User: The target is a type II toxin-antitoxin system HicB family antitoxin from Flavobacterium.

Target sequence: MKIIKIIVEETKDGFTAYADNIEGIYAGGDTLQEVKQSVLNAIRLLKENNTPENVPDVLKGDYQITYS

Starting antibody Fv, numbered sequentially along each chain: VH: EVQLVESGGGLVQPGGSLRLSCAASGFTISSYRMHWVRQAPGKGLEWVAYIRIRRGRTYYADSVKGRFTISADTSKNTAYLQMNSLRAEDTAVYYCARRQGFFSAGWTGADYWGQGTLVTVSS VL: DIQMTQSPSSLSASVGDRVTITCRASQSIKSGLAWYQQKPGKAPKLLIYSASNLQSGVPSRFSGSRSGTDFTLTISSLQPEDFATYYCQQAKDLVELTFGQGTKVEIK

This is the structural model for those sequences.
Amino acid sequence: MKIIKIIVEETKDGFTAYADNIEGIYAGGDTLQEVKQSVLNAIRLLKENNTPENVPDVLKGDYQITYS
Amino acid sequence: EVQLVESGGGLVQPGGSLRLSCAASGFTISSYRMHWVRQAPGKGLEWVAYIRIRRGRTYYADSVKGRFTISADTSKNTAYLQMNSLRAEDTAVYYCARRQGFFSAGWTGADYWGQGTLVTVSS
Amino acid sequence: DIQMTQSPSSLSASVGDRVTITCRASQSIKSGLAWYQQKPGKAPKLLIYSASNLQSGVPSRFSGSRSGTDFTLTISSLQPEDFATYYCQQAKDLVELTFGQGTKVEIK
């Protein structure tokens, strides 16, 4: 089981987030719930916009997403 | 079609006031972060003001704080910039811009801009 | 406060040249940087977001890259229609749009 660690940072109006070890996963929102949805969308778009060989290995199998 | 149309620019004397409008179509302005950005003749882009309608939040550049007020009328899908106590250095083309939302890809910039409206502050 | 330092302030190049423009952030913004093209009398046009993602409809000769706090916009083969001023913009802050000072590209 591979782990995708999302780092969430509060800004003066809303939240930004990024994946610790995956280039190209950037997210945000007004609430943590919106951030979580934004992360799922960012992962989906990364997979859709790349050929299979360019998708990071952590995304090719089973993984768990954590937020900190 | 996403579109932003600014209006309300013109010639005004120092100390005067103007209200700019930014009419939006093709999207709901309350769903996006909206900005005013200005550009003095021959100069670069300068961020002026921000509104997040859904959160009731506004922020301003230090150069305009206390003189300018950004607001919106959601029933007209329009943002406004009320400019008071105008100075010669406020002379610029004023753009409104939409920040791309988080349900697209990544940390985005301003994906749609209006054509701009010219404000000239001169005696 | 995040400062964006853009260089050069202007350059001249020939059609077909490879052109690079650099933007440096005063602190880490990760890949939170956008690039814009502005032609005289027109609004800015978004070219690149998230440092390296090409906006839809932008020619593939444009590309962006990041190394730490240094960001580069590259035009692989300059075309006559690329005469414009280019701006970087810090996009990690959700409130302020902090722009670099701009780089004017003149075609010989």

The structures and binding effects discussed here all come from prediction, with nothing measured. Would light S31G make a stronger or a weaker candidate?

Model: Stronger, the predictions suggest. In CDR-L1, Ser31 hydrogen-bonds to target Tyr26 and rests against it, while Gly31 makes a hydrogen bond through its backbone. Light Arg66 also gains a salt bridge to target Glu23. Removing the side chain may let this edge settle more comfortably. This mutant becomes the template.

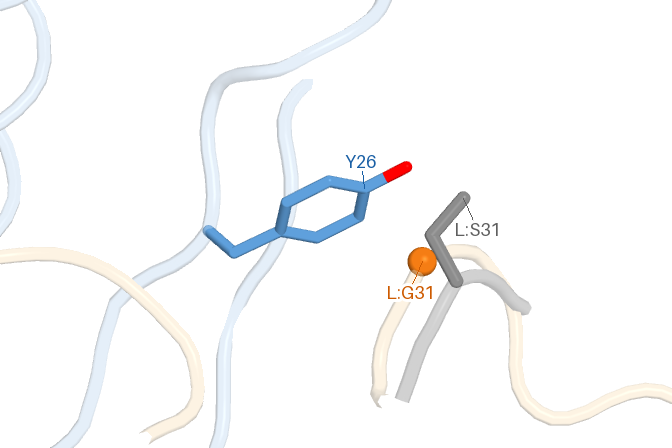
Light S31G beside target Tyr26, with old side chains in gray, new in orange and target residues in blue. In every panel, a dashed line is a polar contact in that particular model; the text follows the consensus of the predictions, so the two can differ.

User: Heavy Y50W with Y59F: gain, loss, or wash?

Model: A predicted loss, so the template stays. These CDR-H2 tyrosines hydrogen-bond to the target, Tyr50 to Asp13 and Tyr59 to the Lys12 backbone. Their replacements still touch those residues but lose both bonds, and the pose shifts. The hydroxyls probably matter, though their separate contributions are unknown.

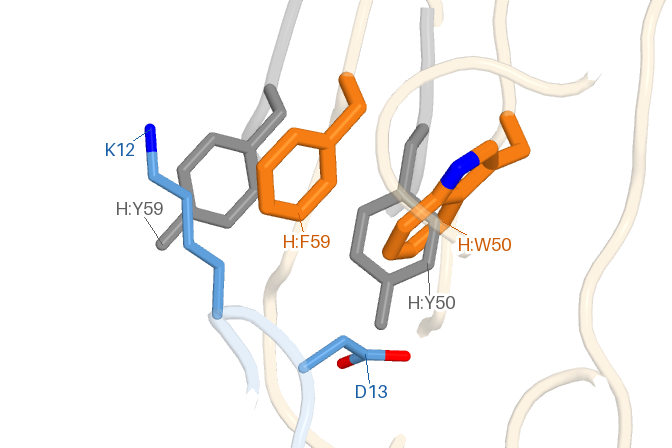
Heavy Y50W and Y59F with target Lys12 and Asp13.

User: What's the verdict on heavy Y50W with A105H?

Model: Unfavourable, with weaker predicted binding. Trp50 only grazes target Asp13. In CDR-H3, Ala105 lies against target Asn41 and Ala42, whereas His105 meets Ala27 and Gly28 and hydrogen-bonds to Ser38. Heavy Arg33 also loses its bonds to target Asp13 and Asp30. Both mutants containing Trp50 fare worse, which casts suspicion on it without isolating it.

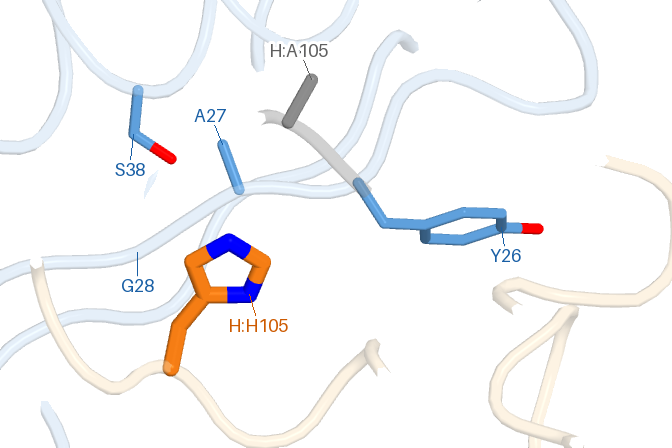
Heavy A105H near target Tyr26, Ala27, Gly28 and Ser38, with the old binder overlaid on the new pose.

User: Would heavy T58I with light K30I and G32A make binding worse or better?

Model: Better, as modelled, and all three enter the template. Light Ile30 lies against target Tyr18 and Tyr26 just as Lys30 does, and an uncharged, hydrophobic side chain plausibly suits those rings better. Heavy position 58 and light position 32 have no lasting target contact before or after. No single mutation can claim the credit.

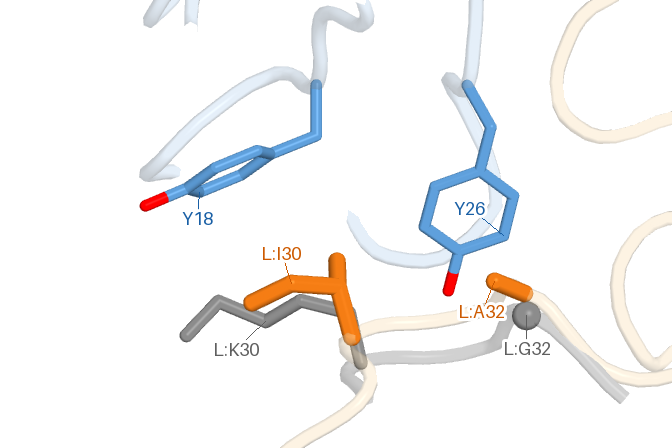
Light K30I and G32A with target Tyr18 and Tyr26.

User: Is heavy R55N with G106Y a gain-of-affinity pair?

Model: No, predicted affinity falls. In CDR-H2, Asn55 trades the arginine's salt bridge with target Asp30 for a hydrogen bond to Asp13. In CDR-H3, Gly106 bonds backbone to backbone with target Tyr26, which Tyr106 merely brushes. Either the lost charge or the added bulk could be responsible.

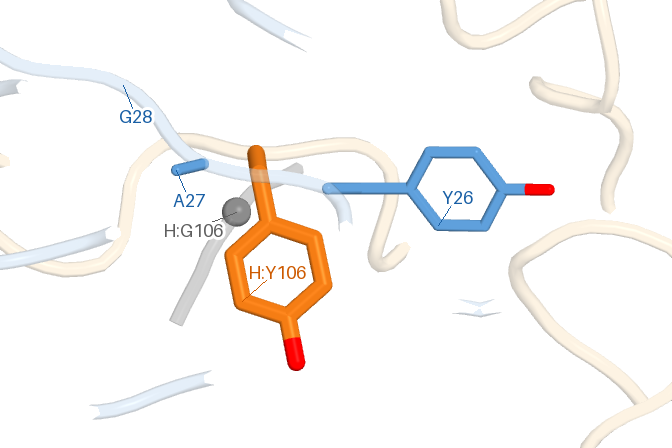
Heavy G106Y beside target Tyr26, Ala27 and Gly28.

User: Do heavy Q100E and A110V with light K92R improve binding?

Model: No, this mutant is expected to bind worse. In CDR-L3, Arg92 preserves the lysine's salt bridge to target Glu9, and neither heavy position touches the target steadily in either form. The cost may be indirect: heavy Phe102 leaves target Gly28 and Gly29, and light Glu96 loses its salt bridge to target Lys12.

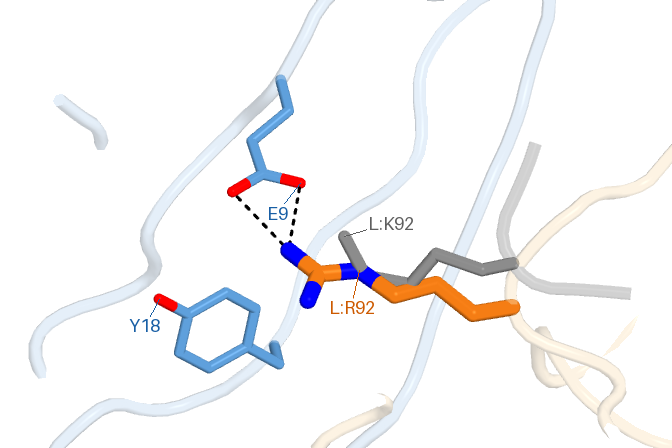
Light K92R with target Glu9 and Tyr18.

User: Would light Y49R make a stronger or a weaker candidate?

Model: Weaker, by prediction. Neither tyrosine nor arginine at this framework position makes a stable target contact, so the contacts don't explain the result.

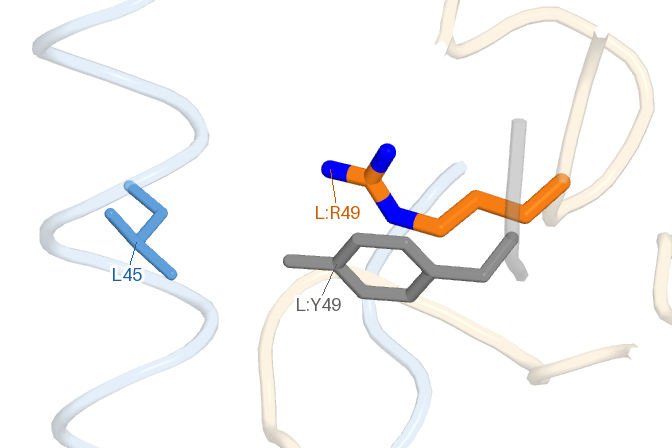
Light Y49R and target Leu45.

User: Heavy R33N, F103K and A105L: gain, loss, or wash?

Model: A large predicted loss. In CDR-H1, Arg33 holds target Asp13 by a salt bridge and a bond to its backbone, and Asn33 keeps neither. Phe103 rests on target Glu34, while Lys103 only skims Gly28. Leu105 reaches target Leu45, where Ala105 just grazes Tyr26. That hydrophobic contact apparently cannot offset the lost charge pairing and aromatic surface.

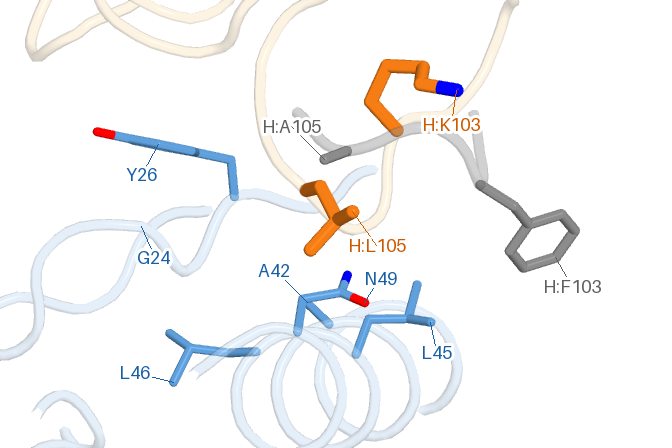
Heavy F103K and A105L near target Tyr26, Ala42 and Leu45, with the old binder overlaid on the new pose.

User: What's the verdict on heavy F103L and A105P with light D93E?

Model: Unfavourable in the predictions. Heavy position 103 moves from target Glu34 to Gln37, and Pro105 gains contact with target Leu45. Light Asp93 has a backbone hydrogen bond to target Thr11 and a salt bridge to Lys12, but Glu93 loses both despite carrying the same charge. Side-chain length may matter here, although the heavy mutations could also be responsible.

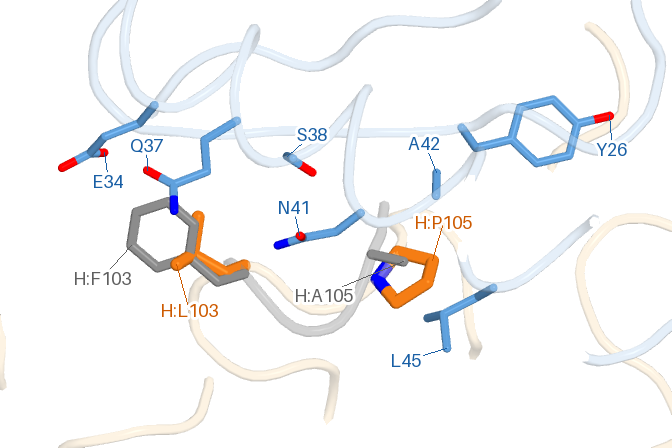
Heavy F103L and A105P near target Glu34, Gln37 and Leu45.

User: Would heavy R57S with light K92R and E96P make binding worse or better?

Model: Much worse, as computed. In CDR-H2, Arg57 forms a salt bridge with target Asp13 and bonds to the Lys12 backbone, while Ser57 offers only a hydrogen bond to Asp13. Light Pro96 gives up the salt bridge to target Lys12, though Arg92 keeps the one to Glu9. The pose shifts, perhaps because both charges on this target loop lose a partner.

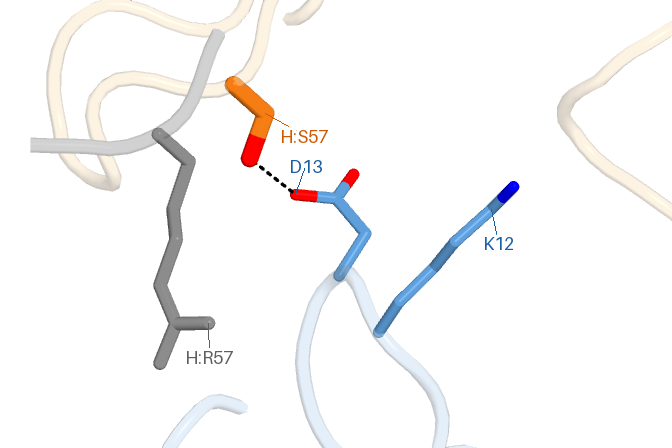
Heavy R57S with target Lys12 and Asp13.

User: Is light K92S with L94Y a gain-of-affinity pair?

Model: No, predicted affinity drops sharply. Ser92 loses the salt bridge to target Glu9. Tyr94 keeps the leucine's contacts with target Thr11 and Thr16 and extends to Gly28. The pose shifts, with heavy Phe102 leaving target Gly28 and heavy Trp107 leaving target Tyr18. The larger ring may crowd CDR-H3, adding to the cost of the missing charge.

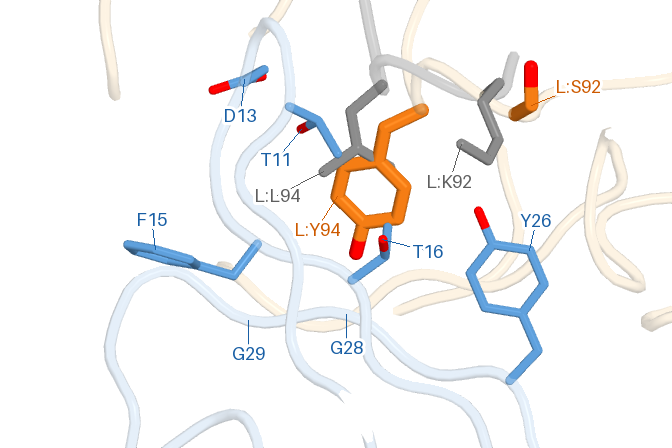
Light K92S and L94Y near target Thr11, Thr16, Tyr26 and Gly28.

User: Do heavy R52H, Y59N and G106V improve binding?

Model: No, predicted binding is far weaker. In CDR-H2, Arg52 bridges target Asp13 and Asp30, whereas His52 hardly reaches Asp30. Asn59 loses the tyrosine's hold on target Lys12, and Val106 moves its backbone bond from target Tyr26 to Gly28. A short, mostly neutral histidine is probably a poor partner for two carboxylates, but any of the three could contribute.

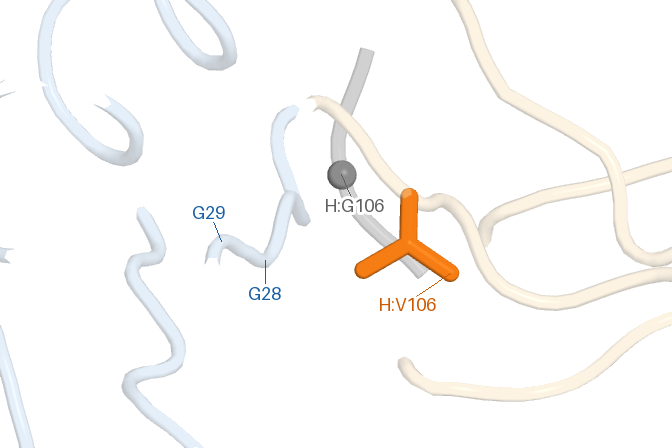
Heavy G106V beside target Gly28 and Gly29, with the old binder overlaid on the new pose.

User: Would heavy R57F make a stronger or a weaker candidate?

Model: Weaker, according to the prediction. Phe57 still lies against target Asp13 but loses the salt bridge and the bond to the Lys12 backbone. Light Glu96 also parts from target Lys12. Together with the Ser57 mutant, this suggests that neither bulk nor a lone hydrogen bond replaces arginine's charge and reach.

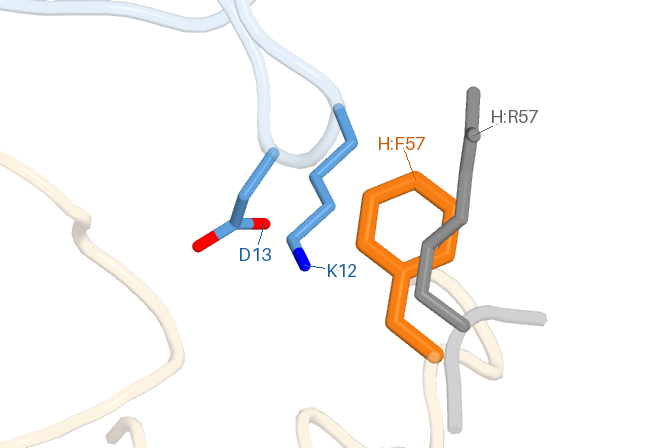
Heavy R57F with target Lys12 and Asp13.

User: Heavy R52Y with light K92S and D93G: gain, loss, or wash?

Model: A modelled loss. Heavy Tyr52 hydrogen-bonds to target Asp30 but drops both of the arginine's salt bridges. Light Ser92 gives up target Glu9, and Gly93 lets go of target Thr11 and Lys12. Heavy Arg33 picks up target Asp30, which seems too little to replace so much charge pairing.

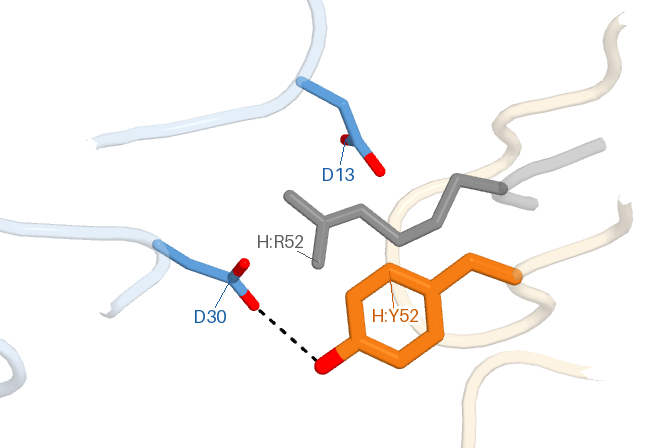
Heavy R52Y with target Asp13 and Asp30.

User: What's the verdict on heavy S104N with light A91S?

Model: Favourable: predicted binding improves, and both join the template. In CDR-H3, Ser104 only brushes target Leu45, while the larger Asn104 lies against both Asn41 and Leu45. Heavy Phe102 gains a backbone hydrogen bond to target Ser38, and heavy Phe103 settles against target Asn41. Light position 91 has no lasting target contact either way. A closer fit to the target helix is a plausible reason, but neither mutation appears alone.

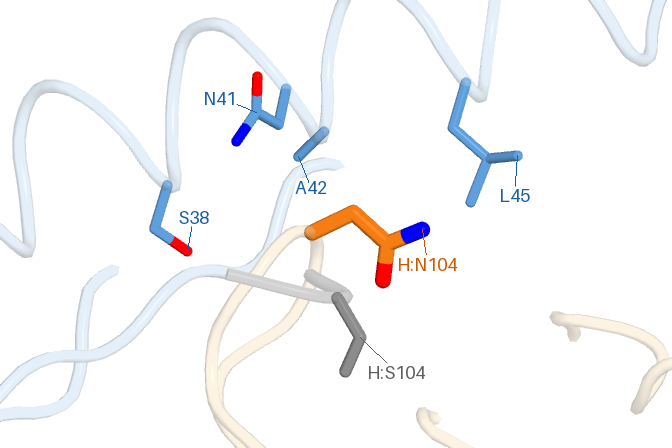
Heavy S104N beside target Ser38, Asn41, Ala42 and Leu45.

User: Which design is best overall?

Model: That last mutant, with heavy T58I and S104N and light K30I, S31G, G32A and A91S. Its predicted binding is far better than the starting antibody's, and its interface is modelled with confidence.

Final sequence: VH: EVQLVESGGGLVQPGGSLRLSCAASGFTISSYRMHWVRQAPGKGLEWVAYIRIRRGRIYYADSVKGRFTISADTSKNTAYLQMNSLRAEDTAVYYCARRQGFFNAGWTGADYWGQGTLVTVSS VL: DIQMTQSPSSLSASVGDRVTITCRASQSIIGALAWYQQKPGKAPKLLIYSASNLQSGVPSRFSGSRSGTDFTLTISSLQPEDFATYYCQQSKDLVELTFGQGTKVEIK

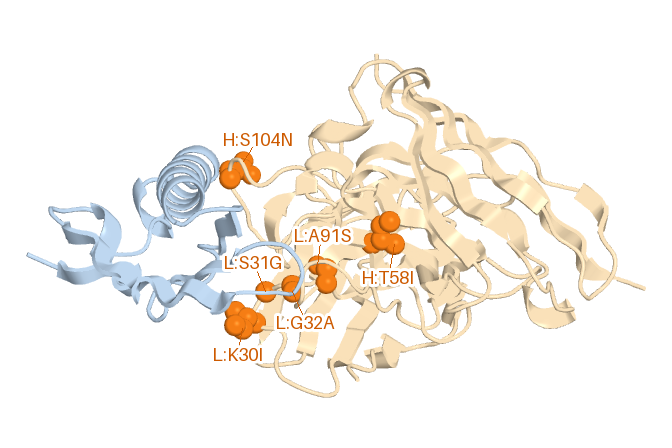
The final complex, with the target in pale blue, the binder in pale orange and side chains that differ from the start as orange spheres.

User: So what does this target want from a binder?

Model: The predictions favor matched charges around its loops. Target Asp13 and Asp30 suit heavy Arg52, Arg55 and Arg57, while the hydroxyls of heavy Tyr50 and Tyr59 bond to target Asp13 and the Lys12 backbone. Target Lys12 pairs with acidic light Asp93 and Glu96, and target Glu9 and Glu23 with basic light Lys92 and Arg66.

On the strands, they favor hydrophobic cover: heavy Phe102 over target Gly28 and Gly29, heavy Trp107 over target Thr16, Tyr18 and Tyr26, light Ile30 beside those tyrosines, and light Leu94 on target Thr16. Glycine suits light position 31, and heavy Phe103 and Asn104 fit the target helix around Asn41 and Leu45.

They argue against replacing heavy Arg57 with a neutral residue or light Tyr49 with arginine. With less certainty, since those mutations come in groups, they also discourage removing the other paired charges, heavy Arg33 included, dropping the CDR-H2 hydroxyls, or adding bulk at heavy 105, heavy 106 or light 94.